# Side-chain recognition between an antibody Fv and a bacterial carrier domain

The target is a bacterial carrier domain-containing protein: MTEDQIYAAIVEIISQTLDDKGLDVPEITPATEVLGDELGIDSLDLATLVSELEKKIGFDPFAKGFIEFKTVGELTKLYVR

The starting antibody Fv, each chain numbered sequentially, is: VH: EVQLVESGGGLVQPGGSLRLSCAASGFTFSSYVMSWVRQAPGKGLEWVSVILPEGIIGYADSVKGRFTISRHNSKNTLYLQMNSLRAEDTAVYYCARDHSREDVWGQGTTVTVSS VL: DIVMTQSPSFLSASVGDRVTITCRASQGDQADLAWYQQKPGKAPKLLIYAASKLGSGVPSRFSGSGSGTEFTLTISSLQPEDFATYYCQQTDFRLQATFGQGTKLEIK

Predicted structure:
């Protein structure tokens, strides 16, 4: 998958997670912090997101340990091969 | 009224097995994160395991490979299968509805691992 | 695993005092922090979730603050019913959760 396709998948999953929780979906940009106050998702929602990305993309960038990230854009880049 | 009721605790020998159950009522069980937390006599809280609505699972290192968390959503029941039990597994085991503004805990069930 | 260290381990204070308990995590990576109260012989009760948000039905004298690896629980005016043991818990996106060792609060 291309970087743009990965980014779109992340935004889609976050938006669906917020919809499922009955929360408003804000504008999401590459600078949006994944666990920041803007989104209202938590670490377990992020765990679900990462699990879904592995299913879609076919690999887990965290398999060998944690890699620091804050933003949607930073997360996207971890999945680019 | 939201309730969690643990059962299945008891006395078991080292190396034995035991299955804990947690019956849930008063809420949409399938929609919630569920956890097991234990507390050895006179000690602090120790997280044991978590299961998400999507079925994603986490275990504490101390129990990984020996304990299995599961849920049966149509029966509103959480389980903890405990194998290869050790003396240090002796504790009160709580089930909890986790990851919400209002936590719910059971009364606990006591597991004693002793010869 | 993440190591959670609470300080102090024991605290003695008078009714009406302002009490602060600190929790430090060995890592703060994509994690949430909660505070729990436990009275003797009872199951724990959530006080604070997401570091600073008040749990349902929790008195407003309880507050939480902090981010990253350092967090505090504050009781603004200690009441007799606040005699308990307090735990922080961190949960991360890798589905690891860890309680601190606890802070026993004695009221004098």
């Amino acid at each position: 998958m291309t970087e743009d396709q990965i980014y779109a998948a992340i935004v889609e999953i976050i938006s669906q997670t917020l919809d499922d929780k009955g929360l408003d979906v804000p504008e999401i940009t590459p600078a949006t912090e994944v666990l920041g106050d803007e989104l209202g998702i938590d670490s377990l929602d992020l765990a679900t997101l990462v699990s879904e990305l592995e299913k879609k993309i076919g690999f887990d960038p965290f398999a060998k340990g944690f890699i620091e990230f804050k933003t949607v854009g930073e997360l996207t880049k971890l999945y680019v091969r | 009224e939201v309730q969690l009721v643990e059962s299945g605790g008891g006395l078991v020998q080292p190396g034995g097995s035991l299955r804990l159950s947690c019956a849930a009522s008063g809420f949409t069980f399938s929609s919630y994160v569920m956890s097991w937390v234990r507390q050895a006599p006179g000690k602090g809280l120790e997280w044991v395991s978590v299961i998400l609505p999507e079925g994603i699972i986490g275990y504490a290192d101390s129990v990984k490979g020996r304990f299995t968390i599961s849920r049966h959503n149509s029966k509103n029941t959480l389980y903890l299968q405990m194998n290869s039990l050790r003396a240090e597994d002796t504790a009160v085991y709580y089930c909890a509805r986790d990851h919400s503004r209002e936590d719910v805990w059971g009364q606990g069930t006591t597991v004693t691992v002793s010869s | 695993d993440i190591v959670m260290t609470q300080s102090p381990s024991f605290l003695s204070a008078s009714v009406g005092d302002r009490v602060t308990i600190t929790c430090r995590a060995s890592q703060g990576d994509q994690a949430d922090l909660a505070w729990y109260q436990q009275k003797p012989g009872k199951a724990p009760k959530l006080l604070i979730y997401a570091a600073s948000k008040l749990g349902s039905g929790v008195p407003s004298r309880f507050s939480g603050s902090g981010s990253g690896t350092e967090f505090t629980l504050t009781i603004s005016s200690l009441q007799p019913e606040d005699f308990a043991t307090y735990y922080c818990q961190q949960t991360d996106f890798r589905l690891q959760a860890t309680f601190g060792q606890g802070t026993k609060l004695e009221i004098k």

All structures and binding effects here are computational predictions, not experimental measurements.

## Step 1. H:L52V and L:A31K

Should H:L52V in the heavy chain and L:A31K in the light chain be adopted, the target is predicted to be held far more weakly. In the starting design, H:Leu52 of CDR-H2 rests against the target's Leu44, while L:Ala31 of CDR-L1 grazes Leu35 and Ser43 (target residues carry no prefix). The variant has no reliable modelled pose, and neither replacement can be blamed alone. The starting design remains the incumbent.

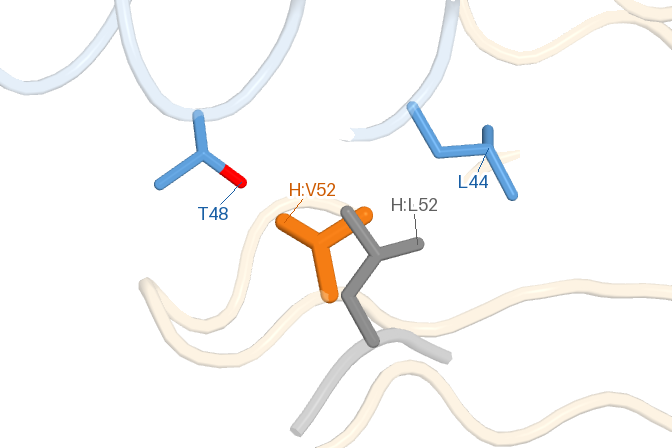
H:L52V beside target Leu44 and Thr48, with the old side chain gray, the new one orange and target residues blue. In every panel, a dashed line is a polar contact in that particular model; the text goes by what most predictions agree on, which may be fewer bonds.

## Step 2. L:D29R

The L:D29R variant is assessed next, and its predicted binding is stronger than the incumbent's. This CDR-L1 position lies against Phe66 before and after, while L:Phe93 loses its packing on Ser43. Arginine may suit an aromatic neighbour better than a short carboxylate does, although no new contact confirms this. The replacement is carried forward.

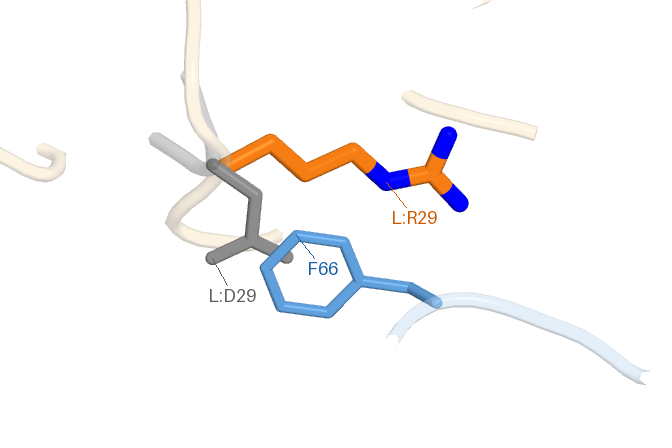
L:D29R beside target Phe66.

## Step 3. L:L95Y

Computed binding with L:L95Y worsens sharply. L:Leu95 of CDR-L3 fits against the helical residues Leu44 and Ala47, whereas the tyrosine variant cannot be placed with confidence. A rigid phenol ring is probably too bulky for this spot, and leucine stays.

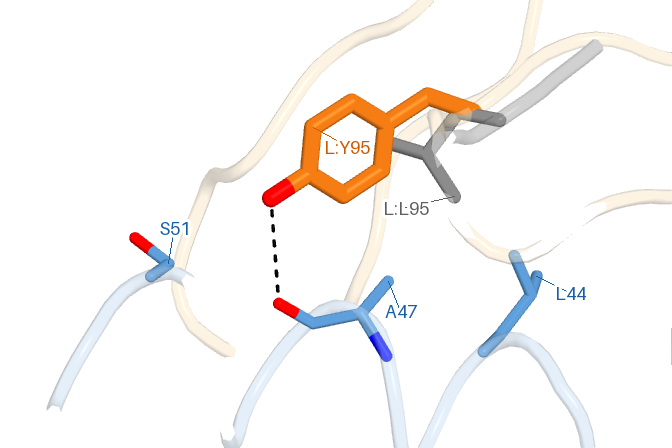
L:L95Y beside target Leu44, Ala47 and Ser51.

## Step 4. L:Q30G

Should L:Q30G be adopted, a weaker hold on the target is expected. L:Gln30 of CDR-L1 packs against Phe69 and hydrogen-bonds to its backbone; glycine only brushes Leu35 and Ser43. The loss probably reflects removal of an amide able to reach this target loop. Glutamine is retained.

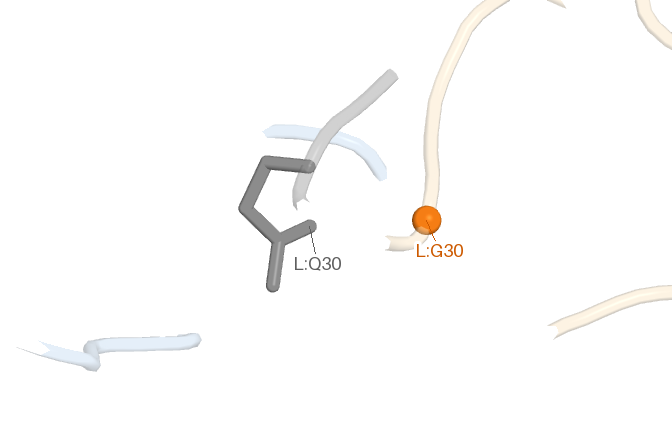
L:Q30G, with the old binder laid onto the new pose and no target residue near enough to draw.

## Step 5. H:L52F and L:L95I

For the variant combining H:L52F and L:L95I, predicted binding is far weaker than the incumbent's. Both original leucines touch Leu44, and L:Leu95 also meets Ala47. No dependable pose emerges once these neighbours change together, so this step cannot separate their effects. The pair is discarded.

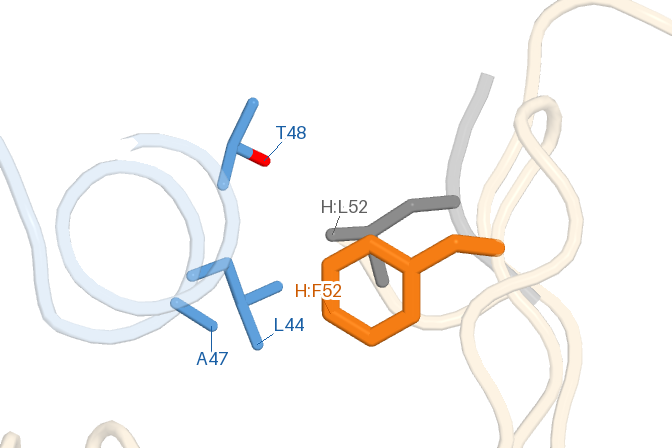
H:L52F beside target Leu44, Ala47 and Thr48.

## Step 6. H:I56L

Modelled binding with H:I56L improves. Isoleucine at this CDR-H2 position contacts Thr48; leucine keeps that contact and adds Ser51, about a turn along the helix. Moving the branch farther from the backbone appears to let the same nonpolar volume cover more of the helix. This variant becomes the incumbent.

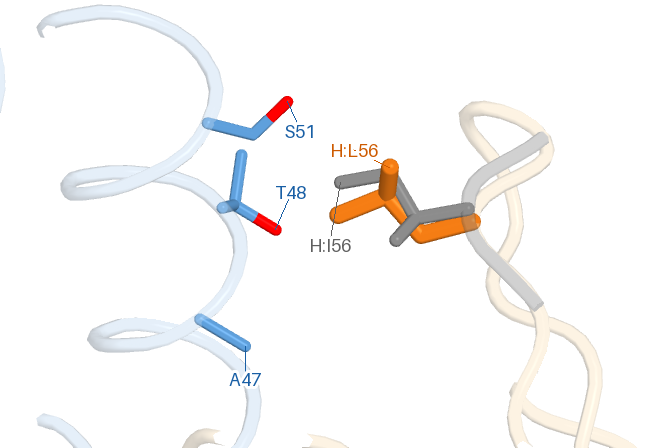
H:I56L beside target Ala47, Thr48 and Ser51.

## Step 7. H:L52F

Should H:L52F be adopted alone, the target is predicted to be held far more weakly. The packing of H:Leu52 on Leu44 gives way to an uncertain pose, suggesting that shape matters here as well as hydrophobicity. Phenylalanine could therefore account for the loss in step 5. Leucine stays.

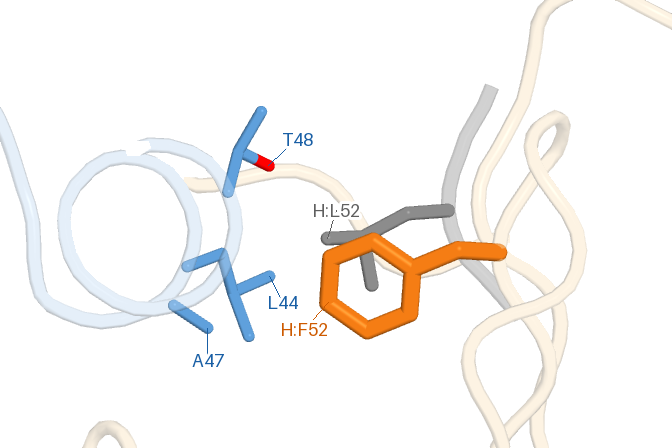
H:L52F beside target Leu44, Ala47 and Thr48.

## Step 8. L:G28Q and L:L95I

The variant assessed here carries L:G28Q and L:L95I, and its computed binding is stronger than the incumbent's. In CDR-L1, L:Gln28 only skims Phe66, as glycine does. In CDR-L3, L:Leu95 packs on Ala47 alone in the incumbent's model, while isoleucine reaches Leu44 too. That contact is a tempting explanation, but a paired change cannot establish it. Both replacements are carried forward.

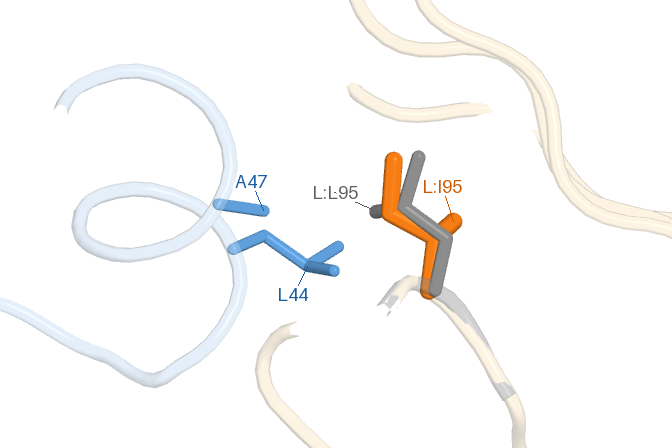
L:L95I beside target Leu44 and Ala47.

## Step 9. L:I95L

Predicted binding with the reversal L:I95L holds about level. Leucine keeps Ala47 and gives up Leu44, so either aliphatic isomer seems adequate. This points to L:Gln28 as a contributor in step 8, although its contacts do not explain why. The incumbent keeps isoleucine.

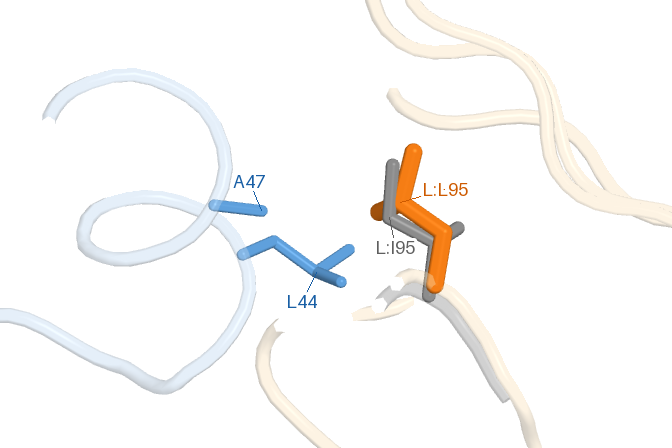
L:I95L beside target Leu44 and Ala47.

## Step 10. H:L56I and L:K53P

Should H:L56I and L:K53P be adopted, a much weaker hold is expected. H:Leu56 now rests on Ser51, whereas isoleucine merely grazes Ala47, Thr48 and Ser51. In CDR-L2, proline loses the faint contact of L:Lys53 with Asp37. Step 6 suggests that the reversal is costly, and proline may also strain its loop, but their shares are unresolved. Neither is kept.

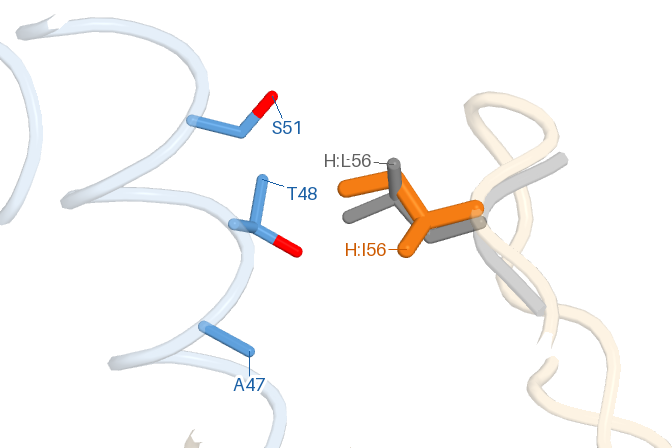
H:L56I beside target Ala47, Thr48 and Ser51.

## Step 11. L:R29V and L:A31F

For the variant with L:R29V and L:A31F, modelled binding is far weaker than the incumbent's. L:Arg29 lies against Phe66 and L:Ala31 sits near Leu35 and Ser43, but the variant yields no trustworthy pose. Valine may lack reach, phenylalanine may crowd the interface, or both. The incumbent stands.

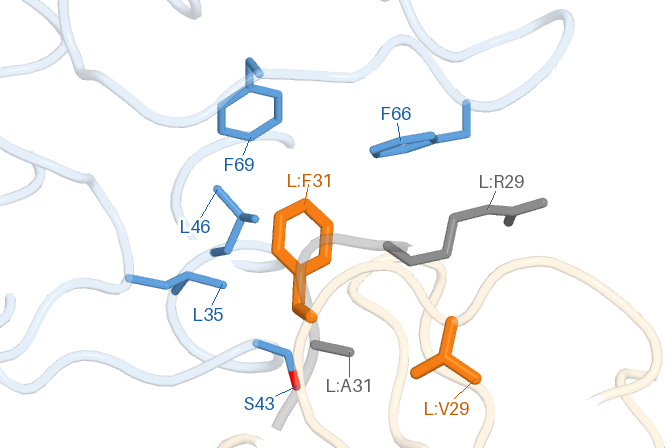
L:A31F and L:R29V beside target Leu35, Ser43, Leu46, Phe66 and Phe69.

## Step 12. H:L52Y and L:K53R

Computed binding with H:L52Y and L:K53R worsens greatly. The incumbent's H:Leu52 meets Leu44, and L:Lys53 lightly touches Asp37; the new contacts cannot be assigned reliably. Tyrosine is the likelier cause by analogy with step 7, though it is not tested alone. Both replacements are dropped.

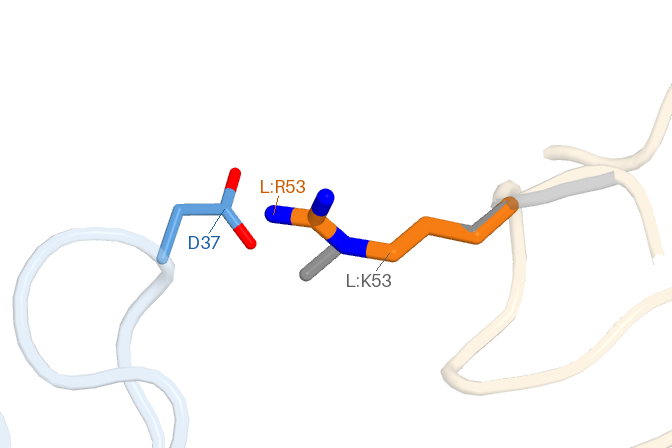
L:K53R beside target Asp37, with the variant laid onto the earlier design's pose.

## Step 13. L:R94V

Should L:R94V be adopted, the target is predicted to be held far more weakly. In the incumbent, L:Arg94 of CDR-L3 forms a salt bridge with the loop residue Asp60. Valine makes no lasting target contact, presumably because it has neither the length nor the charge. Arginine is retained.

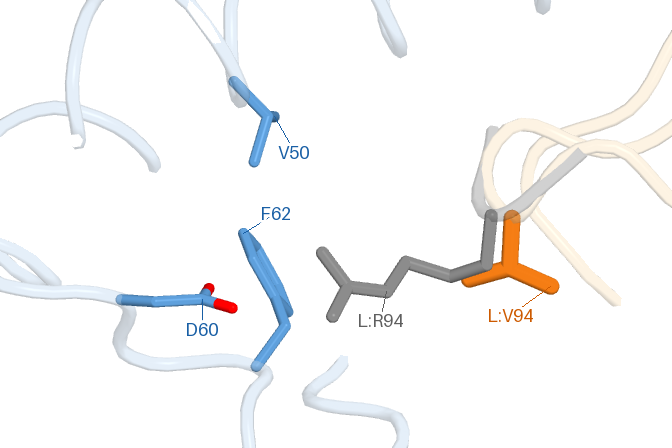
L:R94V beside target Val50, Asp60 and Phe62.

## Step 14. H:L52D and L:R29K

Next comes the variant with H:L52D and L:R29K, whose predicted binding falls far below the incumbent's. The original residues pack against Leu44 and Phe66 respectively, and the variant has no convincing pose. A carboxylate beside nonpolar Leu44 would plausibly be costly to desolvate, but lysine may contribute too. Neither is adopted.

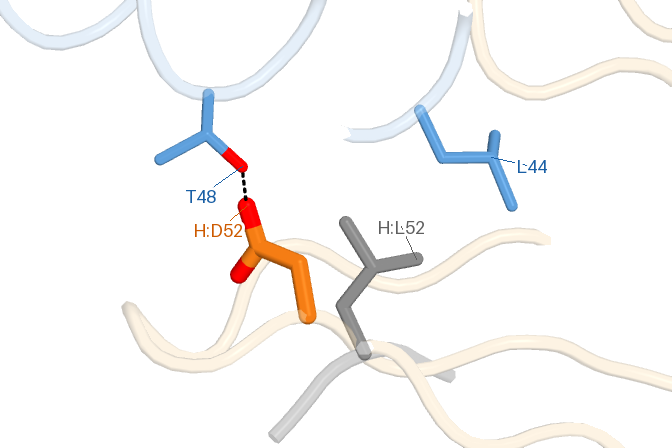
H:L52D beside target Leu44 and Thr48.

## Step 15. H:L56P

Modelled binding with H:L56P worsens greatly. Leucine sits against Ser51, which proline scarcely reaches. As with isoleucine, reduced reach toward the helix may matter, and proline could also distort CDR-H2. Leucine stays.

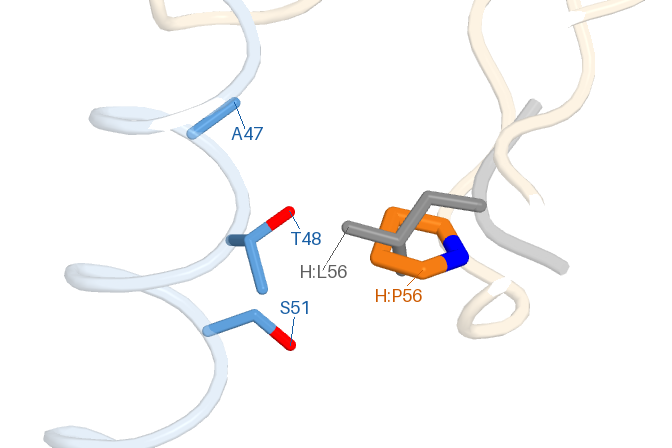
H:L56P beside target Ala47, Thr48 and Ser51.

## Step 16. L:R29I and L:Q30G

Should L:R29I and L:Q30G be adopted, a far weaker hold is expected. L:Arg29 covers Phe66, while L:Gln30 touches Leu35 and Phe69 and hydrogen-bonds to the latter's backbone. The variant cannot be positioned reliably. Glycine is already unfavorable in step 4, and replacing its neighbour may loosen CDR-L1's contact further. The incumbent is unchanged.

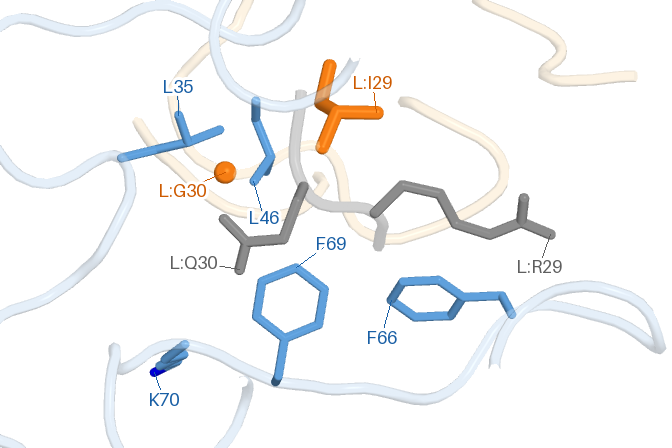
L:Q30G and L:R29I beside target Leu35, Leu46, Phe66, Phe69 and Lys70, with the variant laid onto the earlier design's pose.

## The resulting design

The best design overall comes from step 8 and carries H:I56L, L:G28Q, L:D29R and L:L95I. Its interface is modelled with confidence, and its predicted binding is far stronger than the starting design's.

Its sequence is: VH: EVQLVESGGGLVQPGGSLRLSCAASGFTFSSYVMSWVRQAPGKGLEWVSVILPEGLIGYADSVKGRFTISRHNSKNTLYLQMNSLRAEDTAVYYCARDHSREDVWGQGTTVTVSS VL: DIVMTQSPSFLSASVGDRVTITCRASQQRQADLAWYQQKPGKAPKLLIYAASKLGSGVPSRFSGSGSGTEFTLTISSLQPEDFATYYCQQTDFRIQATFGQGTKLEIK

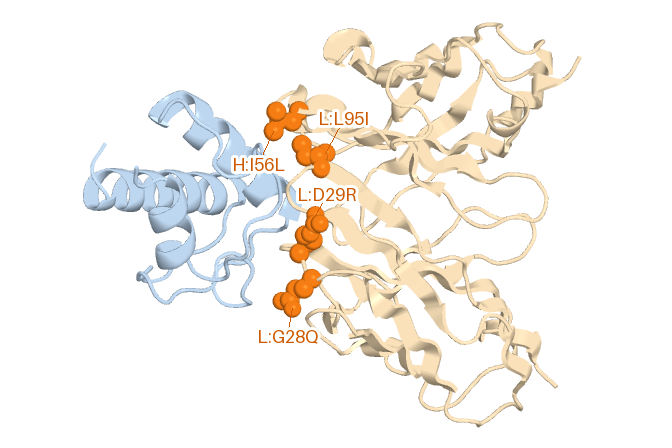
The final complex, with the target pale blue, the binder pale orange and side chains that differ from the start as orange spheres.

## What this target wants from a binder

Along the target's helix, the predictions favor closely fitted aliphatic side chains: leucine at H:52 against Leu44, leucine at H:56 reaching Ser51, and isoleucine or leucine at L:95 against Ala47. At the target's loops, they favor long polar side chains: L:Arg29 on Phe66, L:Gln30 at the Phe69 backbone and L:Arg94 paired with Asp60. Glutamine at L:28 appears helpful for reasons that remain unclear.

The remaining modelled contacts are untested by replacement. L:Phe93 lies among Leu46, Val50, Phe62, Phe66 and Phe69. L:Asp32 and the L:Thr91 backbone hydrogen-bond to Ser43, H:Val33 and H:His99 flank Leu44, and H:Glu54 meets Thr48.

The predictions disfavor phenylalanine at H:52, tyrosine at L:95, proline at H:56, glycine at L:30 and valine at L:94. Other replacements of H:Leu52, and those of L:Arg29, L:Ala31 and L:Lys53, also warrant caution, though the evidence against them comes only from paired changes.